The target is a YopX protein domain-containing protein from Clostridium: MISFKTMWEDVSGLITREEIDDIEIIEKYKDGFVVRHSEGNCFVNKNDFIDVWCNILYFKEMPKNQIFNGPRESFKYVYAVMKNLPYIKDNAEVIRLVE

The starting nanobody, numbered sequentially along its chain, is: EVQLVESGGGLVQAGGSLRLFCAASGFTDSDHTMAWLRQAPGKRREWVADIIVIGYTYYADSVKDRFTISRDNAKNTVSLQMNSLKPEDTAIYFCARMSVENDSPELTIENGYGYWGQGTQVTVSS

Here is the predicted structure of the unmutated complex.
């Protein structure tokens, strides 16, 4: 089982190495990052990742409907990062852990 | 005390190969993301390759398909196999361990890789 601490280190690595193509990260912090957006920049923080990660661990997956149509605008940016992790499987309807 | 010691650098002709080694002490290297970075004269340090905890690897576009990072858990070492070397690969190569727990709020190459060796020189001649 991959811990949140390990996942967060992997996310930090992706951001540091600029391995995220779908979003423009303009500021990088230990606890989050800022994404450029035409209507104002968005801060995405570690807690946003905790929420998505806990959902995946508990239910084995997270529906994309909850990411894109849910209450948190930041979740779409969390998804844009997490789909680049080697243990995340991304399909049309969900993201989930690869065993 | 965390220590990283690089070795294996030297002078090699273009098209040649070289293997770098990093001996880690004071921690178990398989519990952390380990990396190679390099710094050419007059340039900022640039990231070269990572190996993450579960063993997956990442490479900068400039070295992809030519360099291979690997880890030997029995010896607590990380290595970088460098093939098809070019003069632009000339740099000091650093072994590093990722750490996001230092006091700086920003995430940069310098503080995101919080532990560094002293480096080993690689010179690729035409």
């Amino acid at each position: 089982m991959i811990s949140f601490k390990t996942m967060w280190e992997d996310v930090s690595g992706l951001i540091t190495r600029e391995e995220i193509d779908d979003i423009e990260i303009i500021e990088k912090y230990k606890d989050g990052f800022v994404v450029r957006h035409s209507e104002g920049n968005c801060f995405v923080n570690k807690n946003d990742f905790i929420d998505v990660w806990c959902n995946i661990l508990y239910f084995k997956e997270m529906p994309k409907n909850q990411i894109f149509n849910g209450p948190r605008e930041s979740f779409k940016y969390v998804y844009a990062v997490m789909k680049n992790l080697p243990y995340i499987k991304d399909n049309a309807e969900v993201i989930r852990l690869v065993e | 005390e965390v220590q990283l010691v690089e070795s294996g650098g030297g002078l090699v002709q273009a098209g040649g190969s070289l293997r770098l080694f990093c001996a880690a002490s004071g921690f178990t290297d398989s519990d952390h993301t380990m990396a190679w970075l390099r710094q050419a004269p007059g340039k900022r340090r640039e990231w070269v390759a990572d190996i993450i905890v579960i063993g997956y690897t990442y490479y900068a576009d400039s070295v992809k398909d030519r360099f291979t990072i690997s880890r030997d858990n029995a010896k607590n070492t990380v290595s970088l196999q460098m093939n098809s070397l070019k003069p632009e690969d000339t740099a000091i190569y650093f072994c590093a361990r990722m750490s996001v727990e230092n006091d700086s709020p920003e995430l940069t190459i310098e503080n995101g890789y919080g532990y560094w060796g002293q480096g080993t020189q690689v010179t690729v001649s035409s």

Every structure and binding outcome here comes from a computed prediction, not a measurement.

The first variant carries E101H in the binder's CDR3. The starting design cannot be placed reliably on the target, so the partners of E101 are unknown. The modelled interaction gets weaker. Placement remains uncertain, leaving no contacts to explain why.

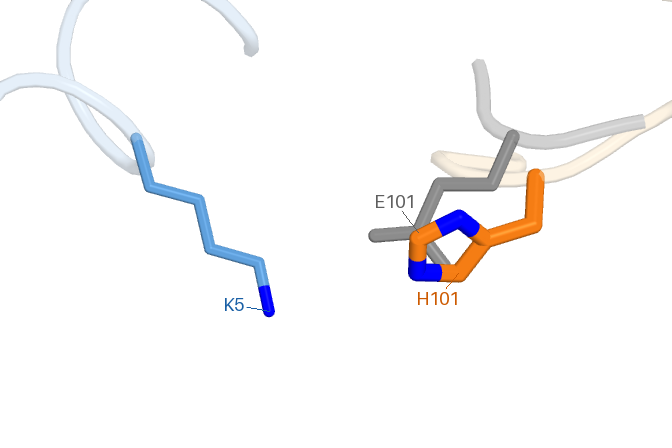
E101H is shown with target K5, with the old side chain gray, the new one orange and target residues blue. Throughout, dashed lines are the polar contacts of just the one model drawn; some don't hold up in repeat predictions, and the text doesn't count them.

H32R/M98K/L107T changes one CDR1 and two CDR3 residues of the starting design, none with known contacts. Together they are expected to reduce affinity. No dependable binding mode emerges, and the effect cannot be assigned to any one substitution.

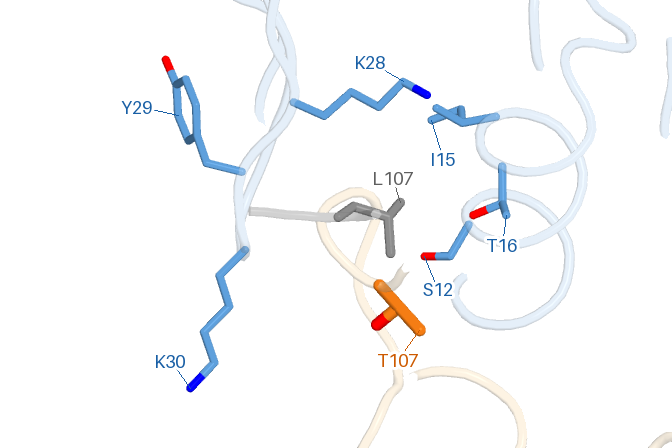
L107T is shown with target S12, I15, T16, K28, Y29 and K30.

T33I/I52F/E106P alters one residue in each CDR, again without known partners. The modelled interaction weakens, with no reliable structure to suggest a reason. The starting design remains the best design so far.

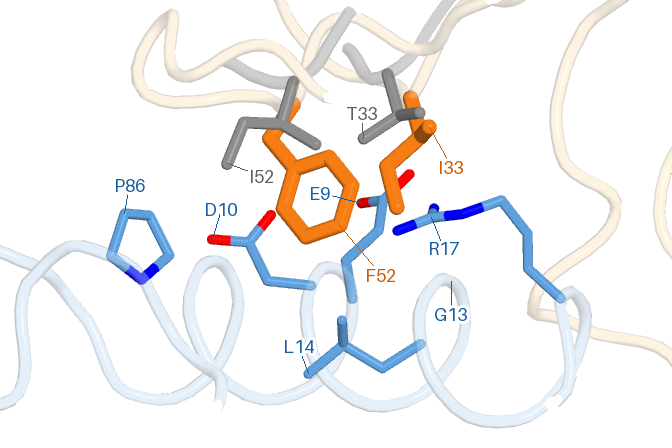
I52F and T33I are shown with target residues including E9, D10, R17 and P86.

V53A shortens a CDR2 side chain whose contacts are likewise undefined. The substitution is expected to enhance affinity and is carried forward. The binder now takes up a definite position, with A53 just grazing T6 in a target helix. A smaller residue may let CDR2 settle against that helix, though there is no trustworthy earlier pose for comparison.

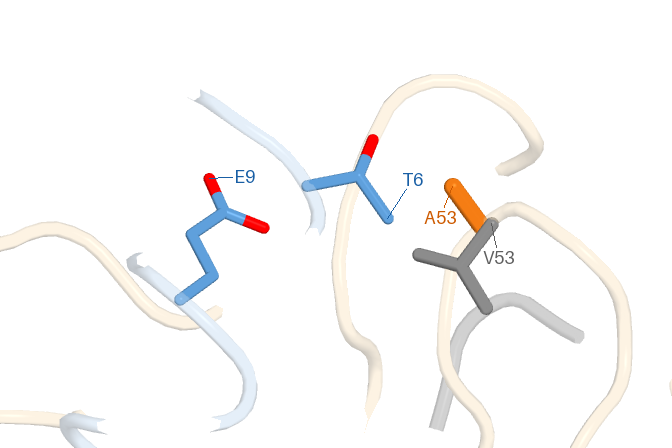
V53A is shown with target T6 and E9.

P105D replaces a CDR3 proline whose backbone hydrogen-bonds to the backbone of target K30. The modelled interaction gets much stronger, making V53A/P105D the best design so far. D105 keeps the same bond, and the contact changes lie elsewhere. Binder H32 gains a hydrogen bond to target K5 and binder V100 packs against target E9 and S12, while binder N102 and L107 lose contacts with K30. Proline restricts the backbone, so its removal may let the loop seat differently. A negative charge near the lysine could also help, although no salt bridge appears.

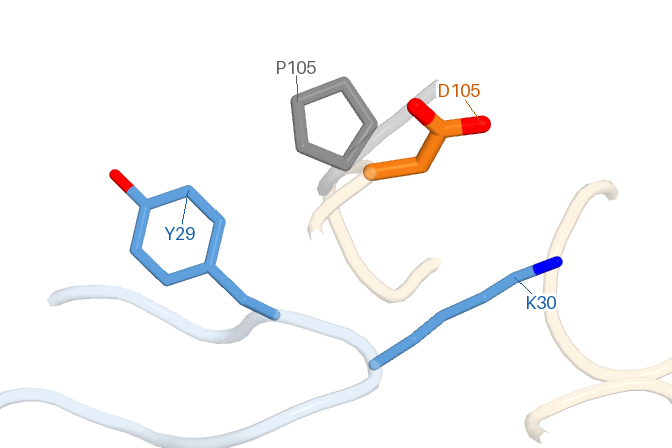
P105D is shown with target Y29 and K30.

T108V exchanges a hydroxyl for a methyl group at a CDR3 position that only brushes target T16. This is expected to reduce affinity sharply, and the binder loses its defined placement. So faint a contact does not explain the loss, though the hydroxyl may support the loop's own shape.

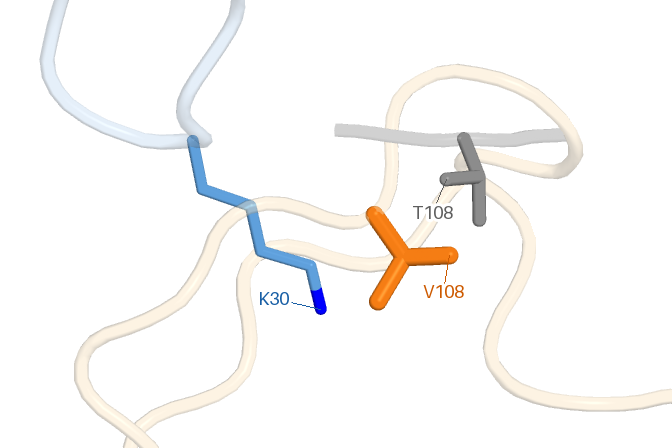
T108V, laid onto the earlier design's pose, is shown with target K30.

I54F enlarges a CDR2 residue that rests against target I2, T6 and Y87. The modelled interaction becomes much weaker. F54 retains only I2, and although binder I52 and Y58 find new packing, the hydrogen bonds from binder D31 and H32 to target K5 and from binder T33 to target E9 disappear. The ring probably fits poorly and shifts the binder at CDR1's expense.

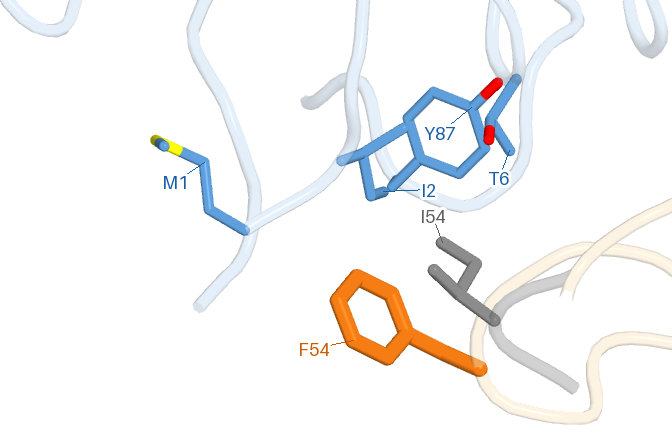
I54F is shown with target M1, I2, T6 and Y87.

Y58G removes a CDR2 side chain that hydrogen-bonds to target D10 and lies against both D10 and P86. A large drop in affinity is expected, and no reliable pose remains. Glycine offers neither the hydroxyl nor the ring, and its flexibility may also loosen CDR2.

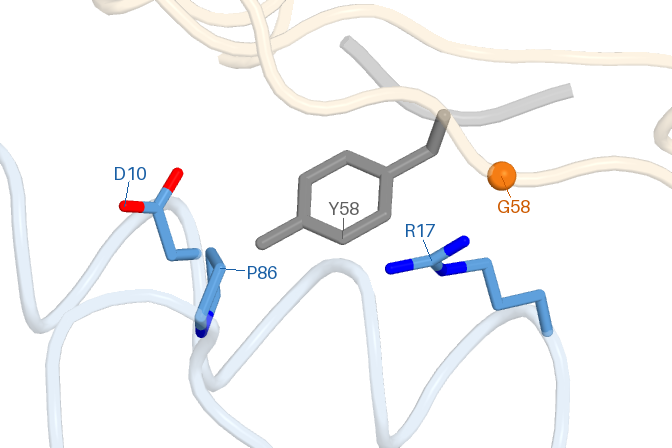
Y58G is shown with target D10, R17 and P86.

In CDR3, N111E changes a residue that packs against target K30 and shares a hydrogen bond with it involving the backbone. The modelled interaction gets far weaker and the binder's position becomes uncertain. Glutamate might seem a natural partner for lysine, but its extra length and different bonding pattern may disrupt an arrangement that suits asparagine.

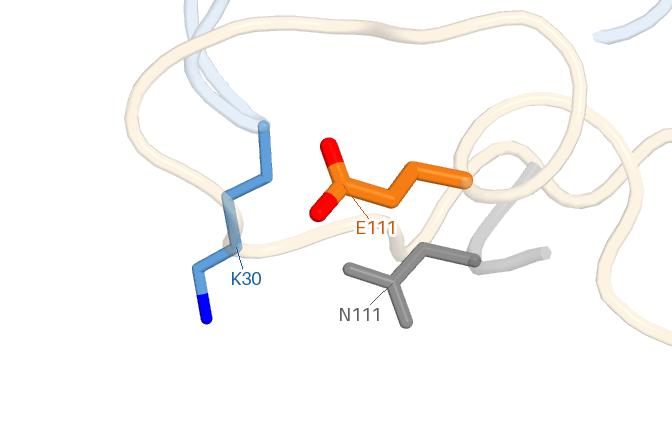
N111E is shown with target K30.

I52M puts a longer, unbranched side chain at a CDR2 position that contacts target D10. It is expected to reduce affinity greatly. M52 keeps D10 and reaches target P86, and binder D50 meets target R17, but CDR1 rearranges. Its bonds to target K5 are lost, binder H32 turns to target E9, and binder T33 switches from E9 to D10. The added contacts apparently do not make up for this shift along the helix.

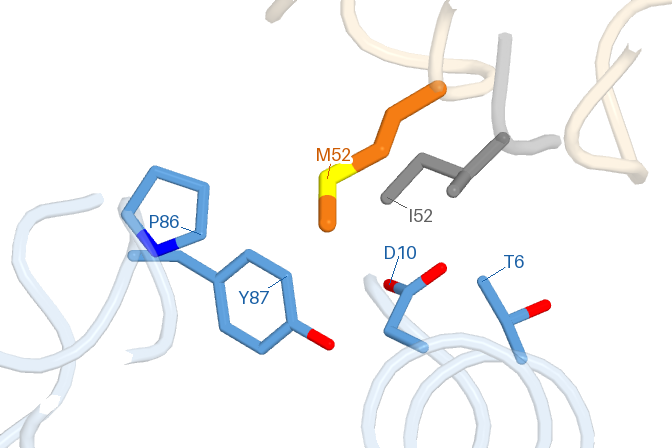
I52M is shown with target T6, D10, P86 and Y87.

V100R introduces a long, positive side chain where a CDR3 valine sits against target E9 and S12. The modelled interaction weakens greatly, and the binder can no longer be placed with confidence. Arginine is probably too bulky here to profit from the charge on E9.

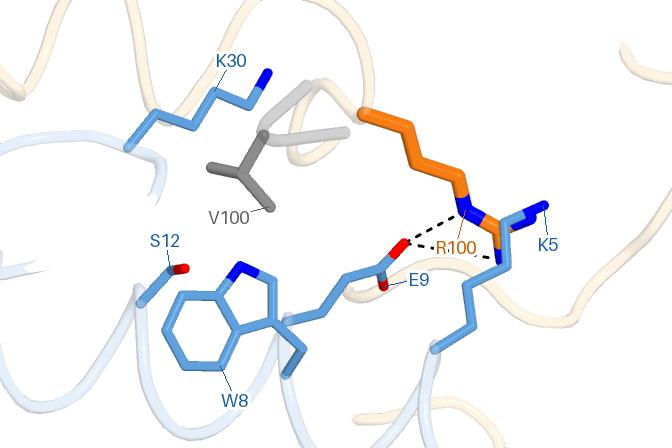
V100R is shown with target K5, W8, E9, S12 and K30.

I52M/Y58G/E101D changes two CDR2 residues that contact target D10, with Y58 also touching P86, and a CDR3 glutamate that skims target K46. Predicted affinity falls steeply, and there is no settled pose. I52M and Y58G are each damaging alone, which likely accounts for the result. V53A/P105D is still the best design so far.

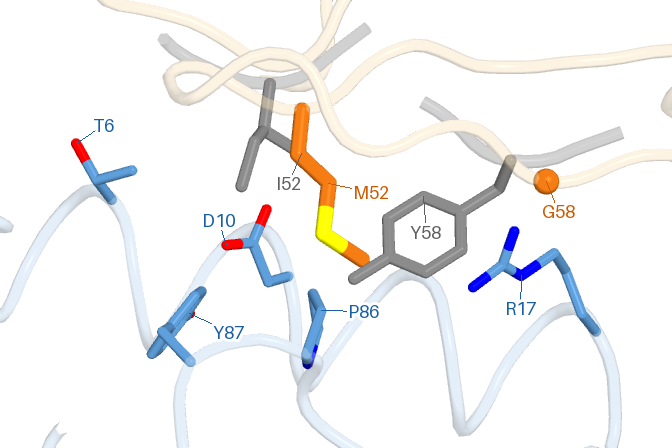
I52M and Y58G are shown with target T6, D10, R17, P86 and Y87.

I52N puts a small amide in place of the isoleucine lying against target D10. The modelled interaction gets stronger, and the substitution is kept. N52 packs against target T6 and D10 and hydrogen-bonds to D10, while binder A53 loses touch with T6 and binder I54 with T6 and Y87. Unlike isoleucine or methionine, asparagine can donate a side-chain hydrogen bond to the carboxylate, which plausibly outweighs the lost packing.

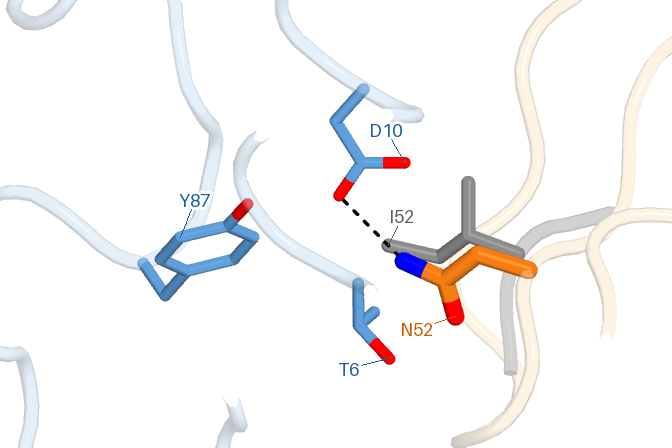
I52N is shown with target T6, D10 and Y87.

S30N/S99D/G112L spans two binder loops. S30 in CDR1 has no lasting target contact, while in CDR3, S99 has a backbone hydrogen bond with target K30 and G112 lightly touches that lysine. The combination is expected to enhance affinity, and all three join the best design so far. N30 stays out of contact and D99 only grazes K30, but L112 packs against target S12 and T16, and binder L107 also reaches T16. Binder T33 and V100 lose packing against target E9, and binder E101 no longer sits near that like charge. Better coverage of the helix and less repulsion are both plausible reasons, but no single substitution can take the credit.

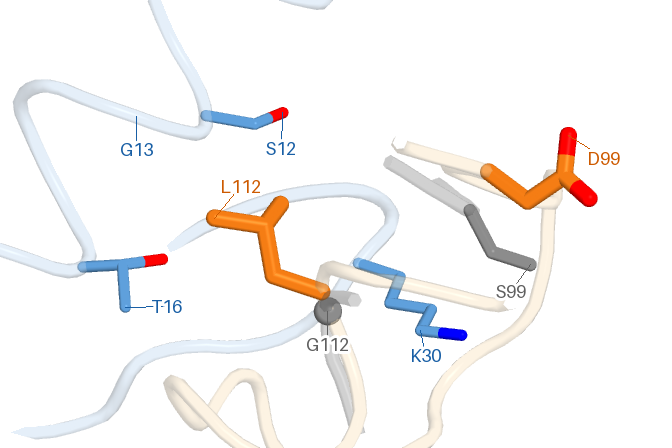
G112L and S99D are shown with target S12, G13, T16 and K30.

E101D shortens the CDR3 glutamate, which now has no consistent partner on the target. Expected affinity is about the same. D101 makes no lasting contact either, as would fit a position outside the interface.

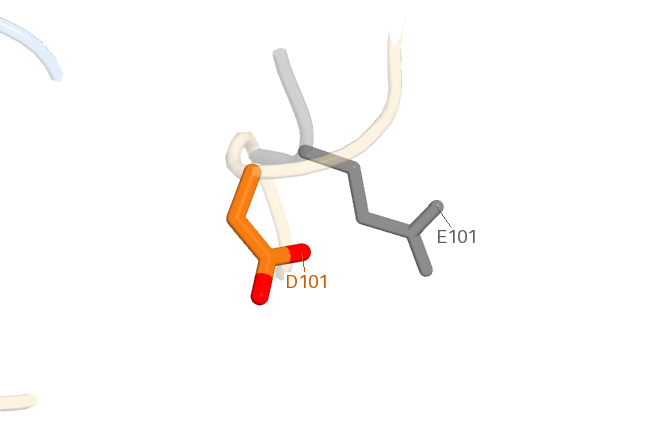
E101D is shown, with no target residue close enough to draw.

E106V makes a CDR3 residue hydrophobic where it skims K28 and Y29 on a target strand. The modelled interaction hardly changes, and the variant is set aside. V106 packs against Y29 while binder L107 loses its contact with target I15, so the two effects may cancel.

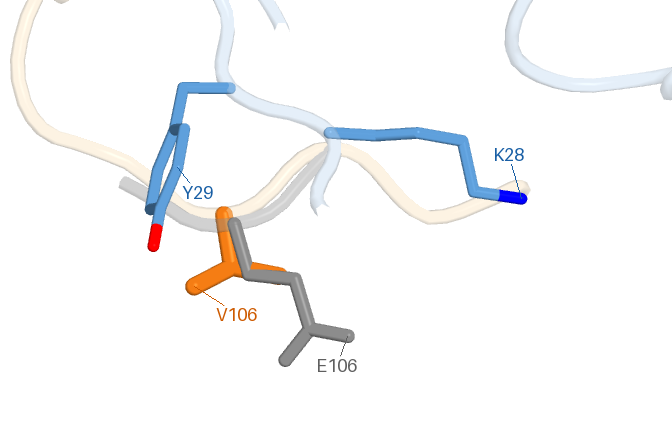
E106V is shown with target K28 and Y29.

E101T removes the charge from the CDR3 glutamate that lies clear of the target. No real change in affinity is expected, so E101 stays. Threonine also finds no steady partner, suggesting that charge here matters little in this design.

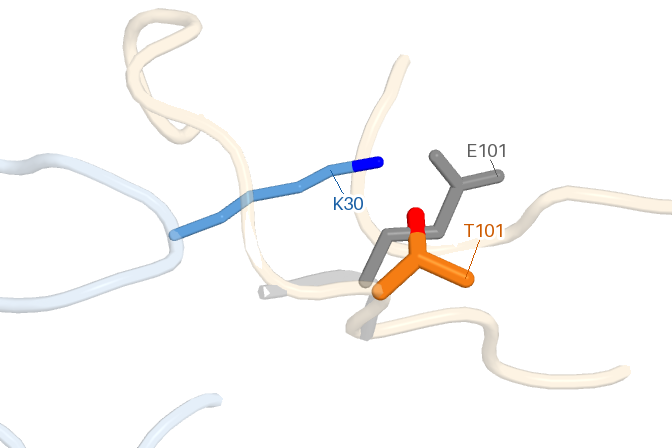
E101T is shown with target K30.

With E106L, leucine replaces the binder glutamate at the edge of target K28 and Y29. The modelled interaction holds level, and E106 is retained. L106 packs against Y29 with nothing lost elsewhere, which suggests that this extra contact is simply worth little.

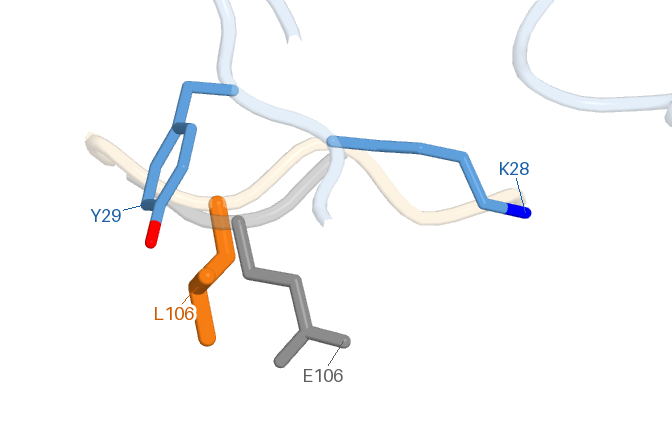
E106L is shown with target K28 and Y29.

D99Y puts an aromatic ring at a CDR3 position in marginal contact with target K30. Predicted affinity is essentially unchanged, and the substitution is not kept. Y99 has no persistent target contact, so the aspartate's charge seems dispensable.

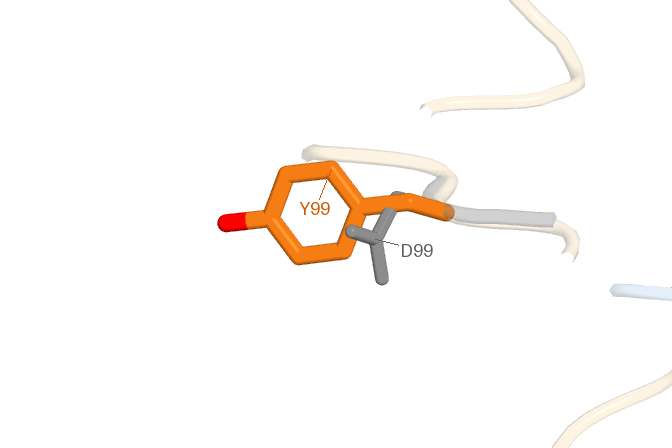
D99Y is shown, with no target residue close enough to draw.

The best design overall carries S30N/I52N/V53A/S99D/P105D/G112L, and its modelled interaction is well defined and far stronger than that of the start: EVQLVESGGGLVQAGGSLRLFCAASGFTDNDHTMAWLRQAPGKRREWVADINAIGYTYYADSVKDRFTISRDNAKNTVSLQMNSLKPEDTAIYFCARMDVENDSDELTIENLYGYWGQGTQVTVSS

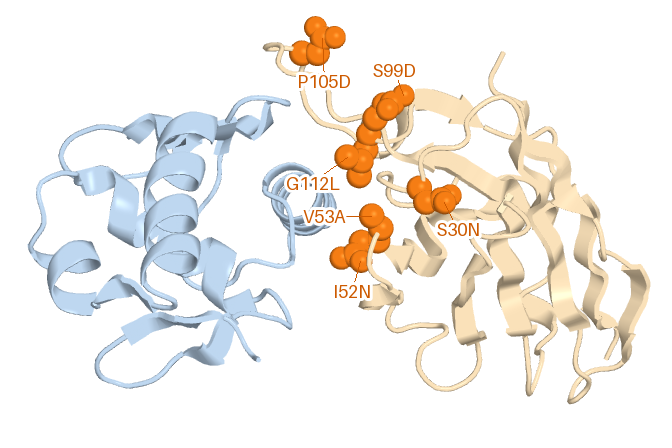
The whole final complex is shown with the target pale blue, the binder pale orange and side chains that differ from the start as orange spheres.

The predictions favor a binder that meets the charged residues of the target's helical surface with well-placed polar groups. Binder D31 and H32 hydrogen-bond to target K5, binder T33 to target E9, and binder N52 and Y58 to target D10, while binder D50 forms a salt bridge with target R17. Position 52 does best with a small hydrogen-bond donor, 53 with a small side chain and 58 with its tyrosine. Hydrophobic packing surrounds these bonds: binder I54 against target I2, Y56 against P86 and Y87, framework W47 against R17, M98 against E9, and V100 against W8.

CDR3 holds the target's strand and the following loop largely through backbone hydrogen bonds, from binder L107 to target K28, D105 and N111 to target K30, and D103 to target D31. Aspartate is strongly favored over proline at 105. Aliphatic side chains at binder positions 107, 109 and 112 cover the patch around target T16.

The predictions argue against bulkier or longer residues at closely fitted positions, as in I52M, I54F, V100R and N111E, even when an opposite charge lies nearby. They also disfavor removing the binder's Y58 side chain or T108 hydroxyl. Once the interface is established, the single substitutions tried at binder positions 99, 101 and 106 are tolerated but bring no expected gain in affinity.